The starting design is an antibody Fv set against a largely helical target, a DUF3310 domain-containing protein from Allobaculum.

Target: MNGQEHYNGWDCFDKMVELYGIDEVRIFCKLNAFKYLYRCKHKAGDDDLSKALMYLQKYFELKSLRDVQST

Starting design: VH: EVKLVESGGGLVKLGGSLKLSCAASGFTFSSSDMSWVRQTPEKRLELVAAITSIRNFKYYPDTVKGLFTISRDNAKNTLYLQMSRLKSEDTALYYCTRHGQDFETGRYTSYWGQGTSVTVSS VL: DIVLTQSTSSLSASLGDRVTITCRASQDILLLVSWYQQRPDGTVKLLIYYNSYLQSGVPSRFSGSGSGTDYSLTITNLEQEDIATYFCQQLREFLGTTFGGGTKLEIK

The two are predicted to dock like this:
């Protein structure tokens, strides 16, 4: 942690959108959110809920981008 | 360390234009989601523009759509906000913000600059 | 747009107190909520993300809870440095993100 800062998302999202399009990446995010919710465990030691929420947030972000892309 | 320094604020006449800048360091700028958030004199916080790292999509609320333009220069690690046809309601402290998602850890973070003040006068 | 209402705009408390600041959303925000501290000098710091996750470096006396449309930030063992204004933010519509009106915390 002290030697690195890893607060940004996955660099591969730009690549996935480029290769597969927004609709496919939205499905990927939705399915990952489901996976992590299904795996979800004890809150104190469980990052799965946070990961699920992060994929859900990304899903909504991509939906908004798709809805406003008229250009 | 993440550092965001806003500049370009000031006093501007009604109907005028102003361009804000945000110098960024301490992170990979080109892969970051960035936003401008303003705080009104009533202390209310409002998003006024966002630009995503994914395909550099730009978002504006209806209140400023067509009047404000967010842009970035990745070579200079600088975020911009071009404001046009300024109204008294645009008087605010304008913050540059950076948001980060770490899908490996599930950590989310949000960094804010100190803000640059814009005053629109008649 | 998702409207966030912090019904208490100003709150007075004593050192060592436990205080709770509420945030109500106009629709379900699915735990996608963050809490910020704005100090009197205007600096803004993320405290809590995704409802209940503590940002690194934030004291454990800060906590978040809630679900659906009703969320809260709790501060225990109130300290002088906690004098600030506290804002909630919904992250469900990130590109259309909105903030609560803020709750100013003062020490009496």

Residues are numbered sequentially along each chain, not by an antibody scheme. Binder residues are marked heavy or light, and the rest are the target's. All structures and effects on binding here are computed by structure prediction, not measured.

The light chain lies along the target's last helix, covering L53, L56, Q57 and F60. Heavy CDR-H2 meets F13, V17, I22 and L65, while CDR-H3 reaches F13, M54 and Y55. Heavy D33 sits near E61, which shares its negative charge.

## Variant 1

The edits are heavy T52P, D102E and G106R. Heavy T52 rests against L65, heavy D102 grazes G9 and M54, and the heavy G106 backbone hydrogen-bonds to S50. The modelled interaction gets far weaker, with no reliable pose. Proline may distort CDR-H2, or arginine may not fit where glycine sat.

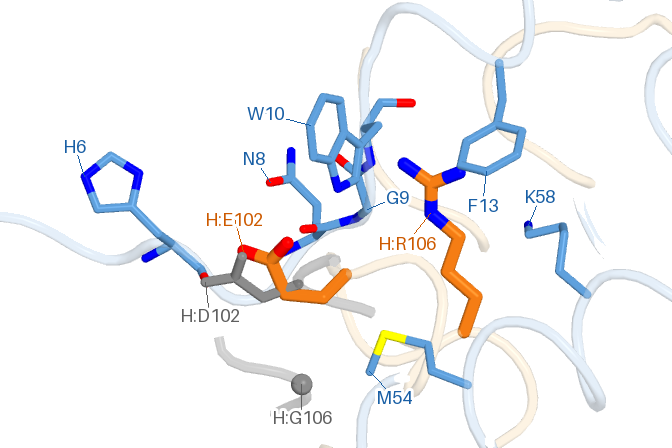
Heavy G106R and D102E overlaid on the earlier pose near G9, W10 and M54, with old side chains gray, new ones orange and target residues blue. Throughout, dashed lines are the polar contacts of just the one model drawn; only those that persist from model to model count as bonds in the text.

## Variant 2

Heavy S53N changes a residue that skims D14, and heavy F57L shrinks one that covers I22 and L65. This is a much poorer predicted binder, and its placement is uncertain. Asparagine may crowd the space near D14, though the edits cannot be separated.

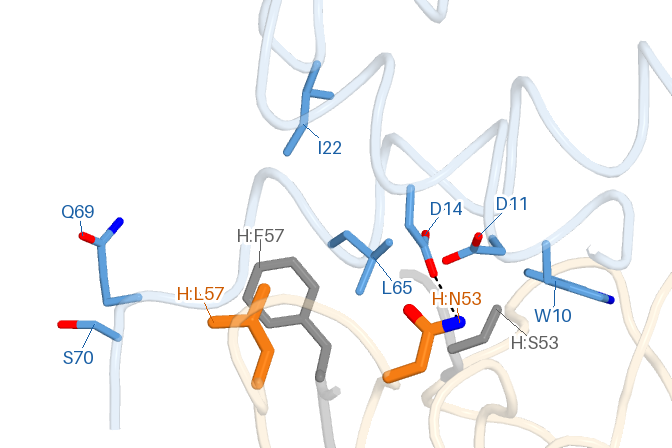
Heavy F57L and S53N with target D14, I22 and L65.

## Variant 3

Heavy R55G comes with light L91I and R92F. Heavy R55 brushes V17, I22 and Q69, light L91 touches Q57, and light R92 lies against F60. The modelled interaction weakens sharply, leaving no trustworthy pose. Glycine could loosen CDR-H2, or the adjacent light edits could reshape CDR-L3.

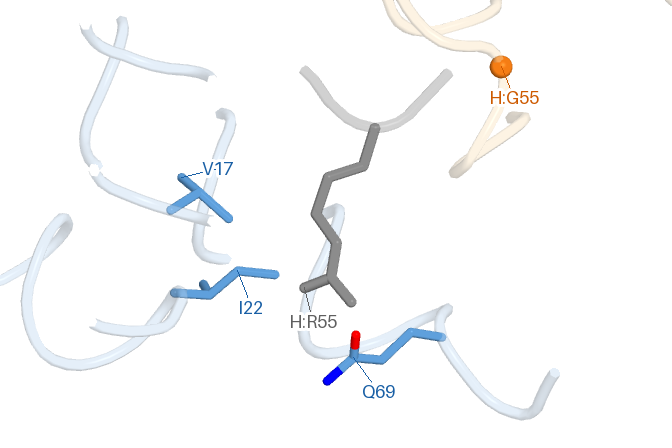
Heavy R55G overlaid on the earlier pose beside V17, I22 and Q69.

## Variant 4

Here heavy I54N joins light Y49K and L91M. Heavy I54 nestles among F13, D14 and V17, light Y49 just reaches S50, and light L91 meets Q57. The result is a far poorer predicted binder that cannot be placed with confidence. A polar amide probably suits the greasy F13 and V17 patch badly.

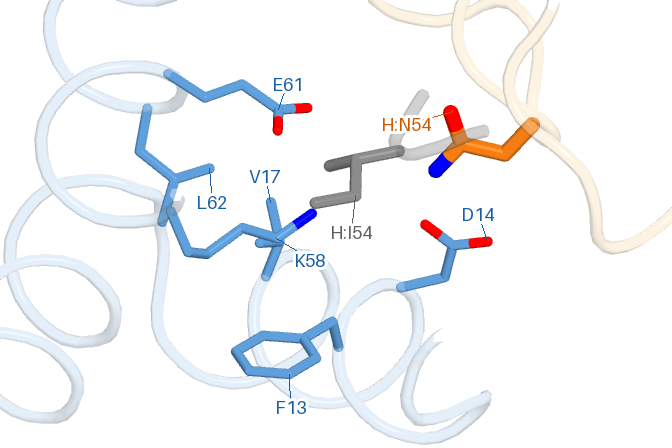
Heavy I54N overlaid on the earlier pose near F13, D14 and V17.

## Variant 5

Heavy Y111V alters a residue with no lasting target contact. Light Y50M replaces a ring that spans L53, M54 and Q57 and hydrogen-bonds to Q57. The modelled interaction becomes much weaker and the pose unreliable. Methionine lacks both ring and hydroxyl, a plausible cause, although heavy Y111 may support its loop.

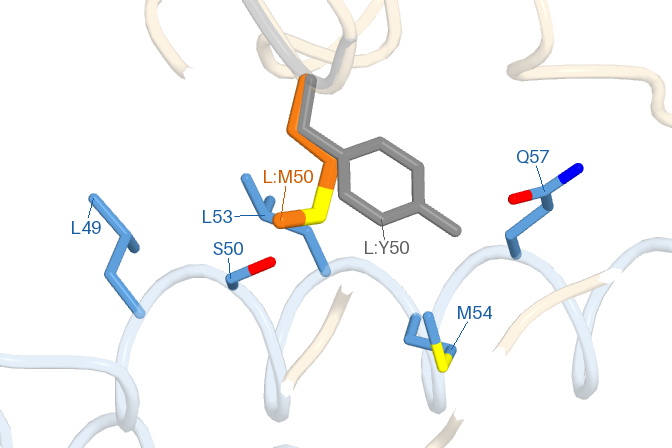
Light Y50M overlaid on the earlier pose near L53, M54 and Q57.

## Variant 6

Heavy F103L shortens the side chain lying against G9, F13 and Y55, while heavy T109H changes one with no consistent contact. The variant is a far poorer predicted binder, without a dependable pose. Leucine may fill the space between the target's aromatic rings less well.

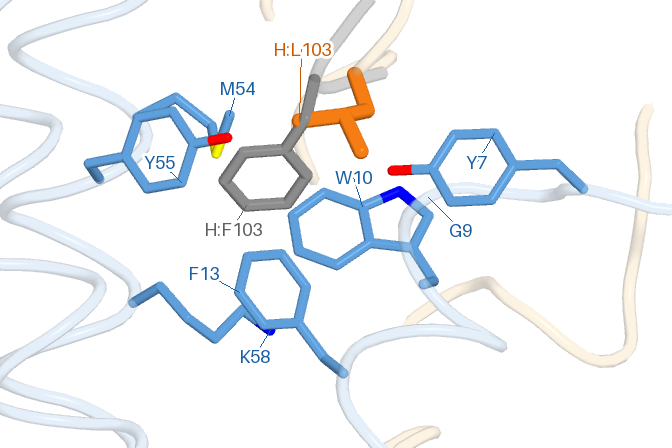
Heavy F103L with target G9, F13 and Y55.

## Variant 7

The edits are light S52N, R92V and L95E. Light S52 makes no regular contact, light R92 leans on F60, and light L95 covers S64 and L65. Again the modelled interaction is far weaker, and no pose is convincing. Glutamate would bring negative charge against nonpolar L65 and near E61, which is likely unfavorable.

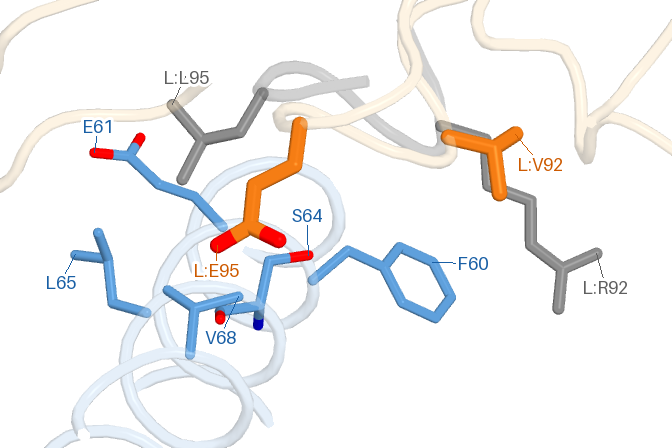
Light L95E and R92V overlaid on the earlier pose near F60, E61, S64 and L65.

## Variant 8

Heavy I54G removes the side chain touching F13, D14 and V17. Light Y50H and F94H put histidines in place of the rings against L53, M54 and Q57 and against E61, respectively. This gives a much poorer predicted binder with an unresolved pose, perhaps because three contacts lose nonpolar surface together.

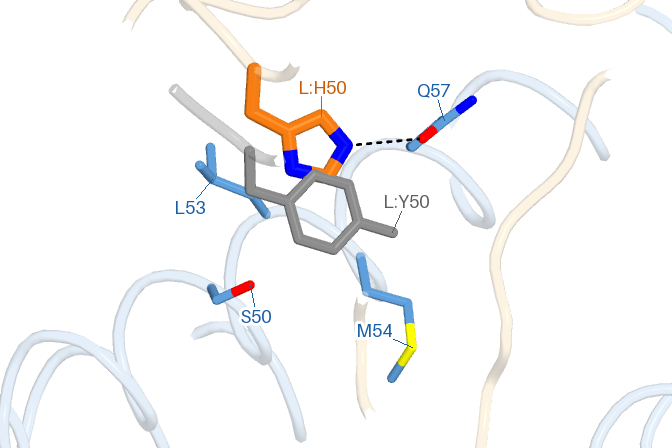
Light Y50H with target L53, M54 and Q57.

## Variant 9

Heavy S31N, at a residue grazing D11, accompanies heavy F103L and light Y50N, at the rings meeting F13 and Y55 and meeting L53, M54 and Q57. The modelled interaction weakens greatly, with no credible placement. Losing two aromatic contacts is the likeliest reason. The starting design remains the best design so far.

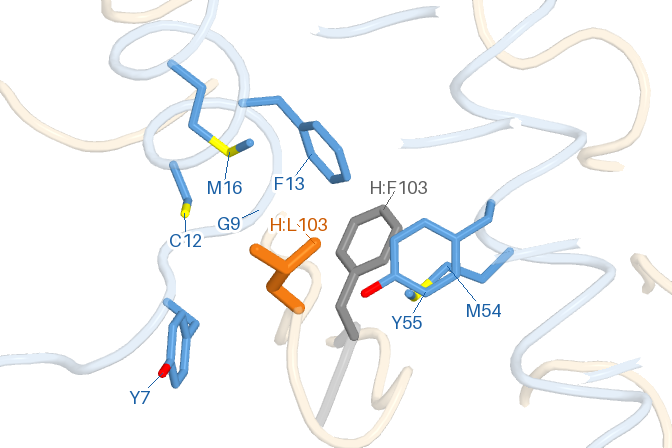
Heavy F103L among target F13, M16 and Y55.

## Variant 10

This variant combines heavy D33E, F57L and Q101T. Heavy D33 is near E61, heavy F57 covers I22 and L65, and heavy Q101 touches M54 and hydrogen-bonds to Q57 and K58. It is a better predicted binder and becomes the best design so far.

Heavy E33 forms a salt bridge with K58, though it stays near E61. Heavy L57 meets L65 and Q69, and heavy T101 sits against M54 and K58 without the hydrogen bonds. Glutamate's longer reach may help, but no edit is tested alone. Heavy F57L is evidently tolerable in this company, unlike in variant 2.

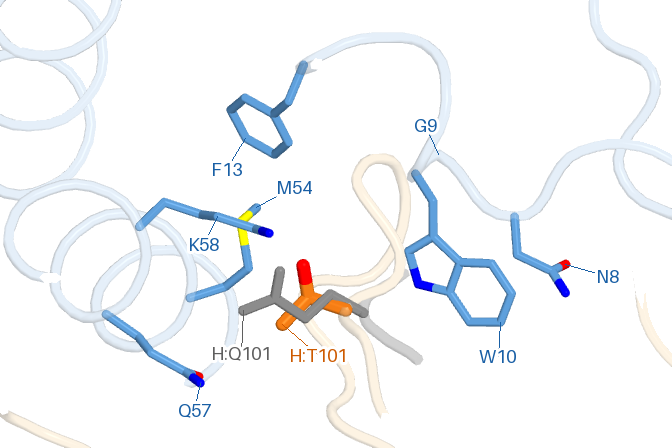
Heavy Q101T with target M54, Q57 and K58.

## Variant 11

Next come heavy S53T, heavy D102G and light L31S. Heavy S53 now hydrogen-bonds to D14, heavy D102 skims G9, W10 and M54, and light L31 touches L53. The modelled interaction gets far weaker and the pose becomes uncertain. Serine gives up nonpolar surface, and glycine may make CDR-H3 too flexible.

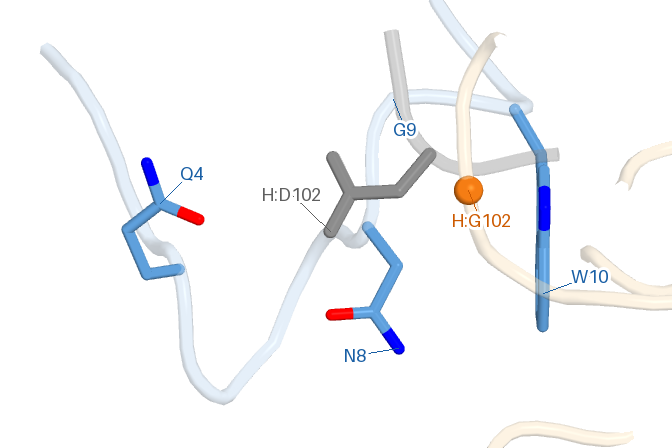
Heavy D102G overlaid on the earlier pose near G9 and W10.

## Variant 12

Heavy L57F restores the original ring where leucine meets L65 and Q69. Light Y53F removes the hydroxyl from a residue that touches S50 and hydrogen-bonds to the D46 and S50 backbone. The modelled interaction gets stronger, and both edits are carried forward.

Light F53 spreads over G45, D46, L49 and S50, while heavy F57 contacts L65. Elsewhere heavy I54 gains F13 and the heavy R55 backbone bonds to D14, but heavy T52 and Y108 lose contacts. Broader nonpolar contact may outweigh the lost hydrogen bonds.

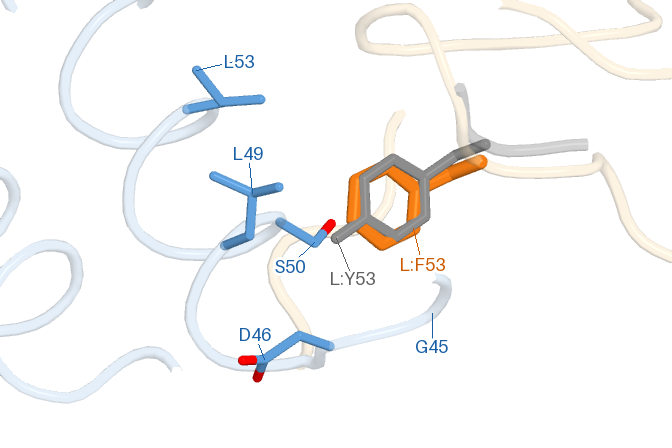
Light Y53F with target G45, D46, L49 and S50.

## Variant 13

Heavy T101H enlarges a residue touching M54, and heavy E104G trims one that brushes Y7 and K51. The modelled interaction is about unchanged, so neither edit is kept. Heavy H101 contacts W10 and M54 and hydrogen-bonds to Q57, and the heavy G104 backbone bonds to K51. These additions do not explain the flat result.

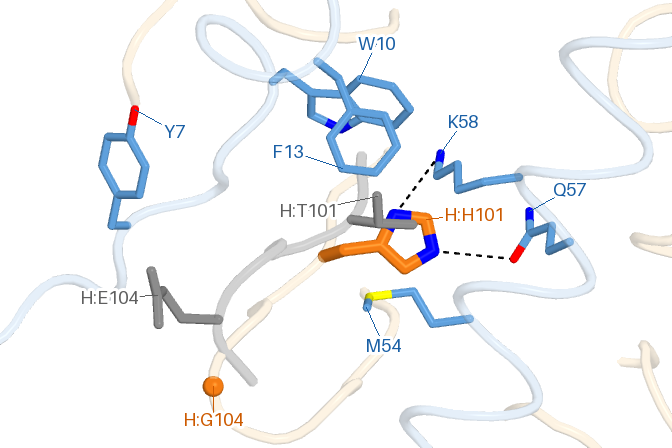
Heavy T101H and E104G with target W10, M54 and Q57.

## Variant 14

The edits are heavy R55M, light L30Y and light F94V. Heavy R55 has a salt bridge and a backbone hydrogen bond to D14 and touches E18. Light L30 covers L56 and F60, and light F94 now only grazes Q57 and E61. A better predicted binder results, and it becomes the best design so far.

Heavy M55 keeps the backbone bond and settles against V17, I22 and Q69. Light Y30 retains L56 and F60, and light V94 fits against Q57 and E61. Heavy F103 gains M16, while light Y50 loses contact with Q57. Methionine's nonpolar fit may repay the lost salt bridge, though the credit is shared.

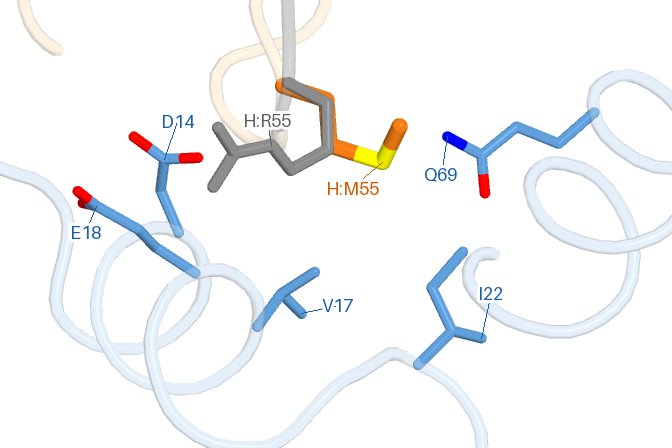
Heavy R55M with target D14, V17, E18, I22 and Q69.

## Variant 15

Heavy T28V, light F53L and light L95I change residues touching G9, L49 and S50, and S64 and L65, respectively. The modelled interaction gets weaker, and the edits are dropped.

Heavy V28 only skims E5, light L53 trades the target's L49 for D46, and light I95 adds E61. Heavy T101 and F103 gain W10, but heavy I54, M55 and F103 lose D14, I22 and C12 in turn. A shift away from nonpolar partners may be responsible.

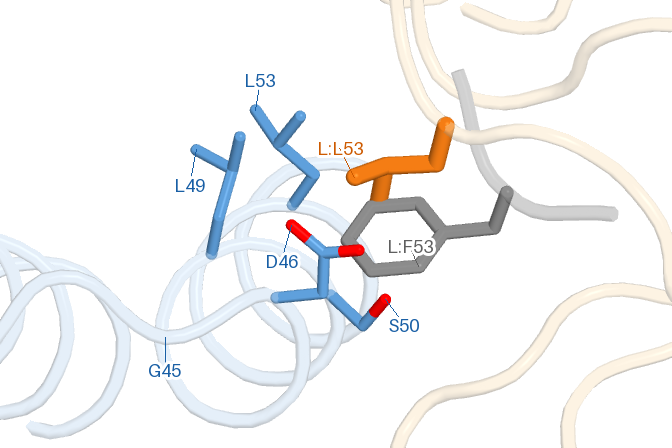
Light F53L with target D46, L49 and S50.

## Variant 16

Heavy M55Y replaces the residue touching V17, I22 and Q69 and bonding to D14. Heavy F103L replaces the ring among C12, F13, M16 and Y55. This is a poorer predicted binder and is set aside.

The new tyrosine keeps the side-chain contacts but loses the D14 backbone bond. Heavy L103 leaves C12 and M16 for G9 and M54, and heavy I54 loses L62. Every variant carrying heavy F103L fares worse, suggesting the ring matters, although it is never changed alone.

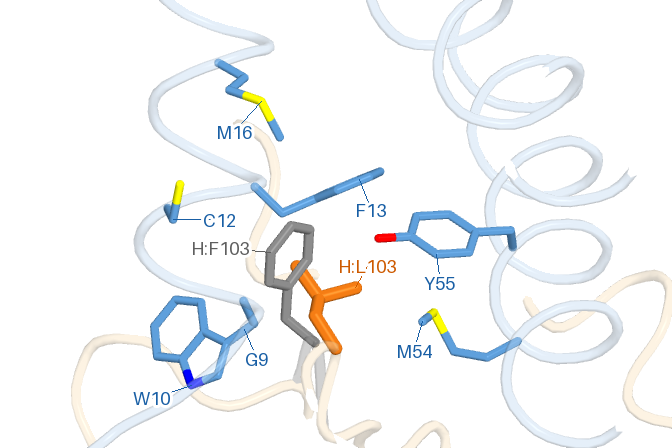
Heavy F103L with target C12, F13, M16 and Y55.

## Variant 17

The edits are light Y30F, Y49N and L91V. Light Y30 covers L56 and F60, while light Y49 and L91 just reach S50 and Q57, respectively. The modelled interaction weakens, so none is kept.

Light F30 holds the same partners, light N49 has no stable contact, and the light V91 backbone bonds to Q57. Heavy I54 loses D14, heavy F103 loses M16 and light V94 loses E61. The smaller side chains may support the loops less well.

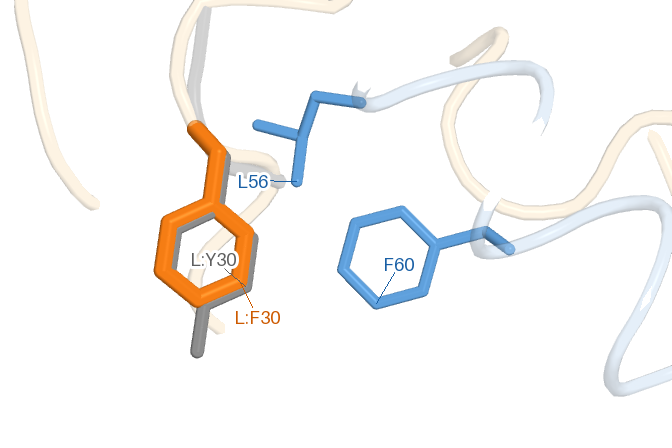
Light Y30F with target L56 and F60.

## What the target wants

Variant 14 is the best overall, a far better predicted binder than the start, with a confidently modelled interface. It carries heavy D33E, R55M and Q101T and light L30Y, Y53F and F94V.

Final design: VH: EVKLVESGGGLVKLGGSLKLSCAASGFTFSSSEMSWVRQTPEKRLELVAAITSIMNFKYYPDTVKGLFTISRDNAKNTLYLQMSRLKSEDTALYYCTRHGTDFETGRYTSYWGQGTSVTVSS VL: DIVLTQSTSSLSASLGDRVTITCRASQDIYLLVSWYQQRPDGTVKLLIYYNSFLQSGVPSRFSGSGSGTDYSLTITNLEQEDIATYFCQQLREVLGTTFGGGTKLEIK

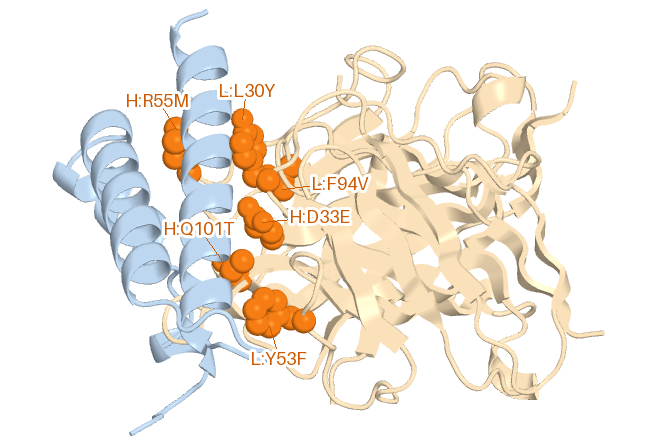
The final complex, with the target pale blue, the binder pale orange and side chains that differ from the start as orange spheres.

The predictions favor broad nonpolar coverage, though every inference rests on combined edits. On the heavy chain, they favor an aromatic F103 among C12, F13, M16 and Y55, an aliphatic I54 against F13, V17 and L62, and a flexible M55 over V17 and I22 with its backbone bonded to D14. Heavy position 57 accepts either phenylalanine or leucine against L65. Heavy E33 and T101 are retained, but the K58 salt bridge is absent from the final model and E61 remains a nearby like charge.

On the light chain, they favor rings at 30, 50 and 53, covering L56 and F60, L53 and M54, and L49 and S50, respectively. Leucines at light 31, 32 and 95 and a compact V94 complete the cover of the helix.

The predictions argue against shrinking heavy F103 or light Y50, making heavy I54 or light L95 polar, and trading nonpolar fit for hydrogen bonds, since adding such bonds does not reliably improve the modelled interaction.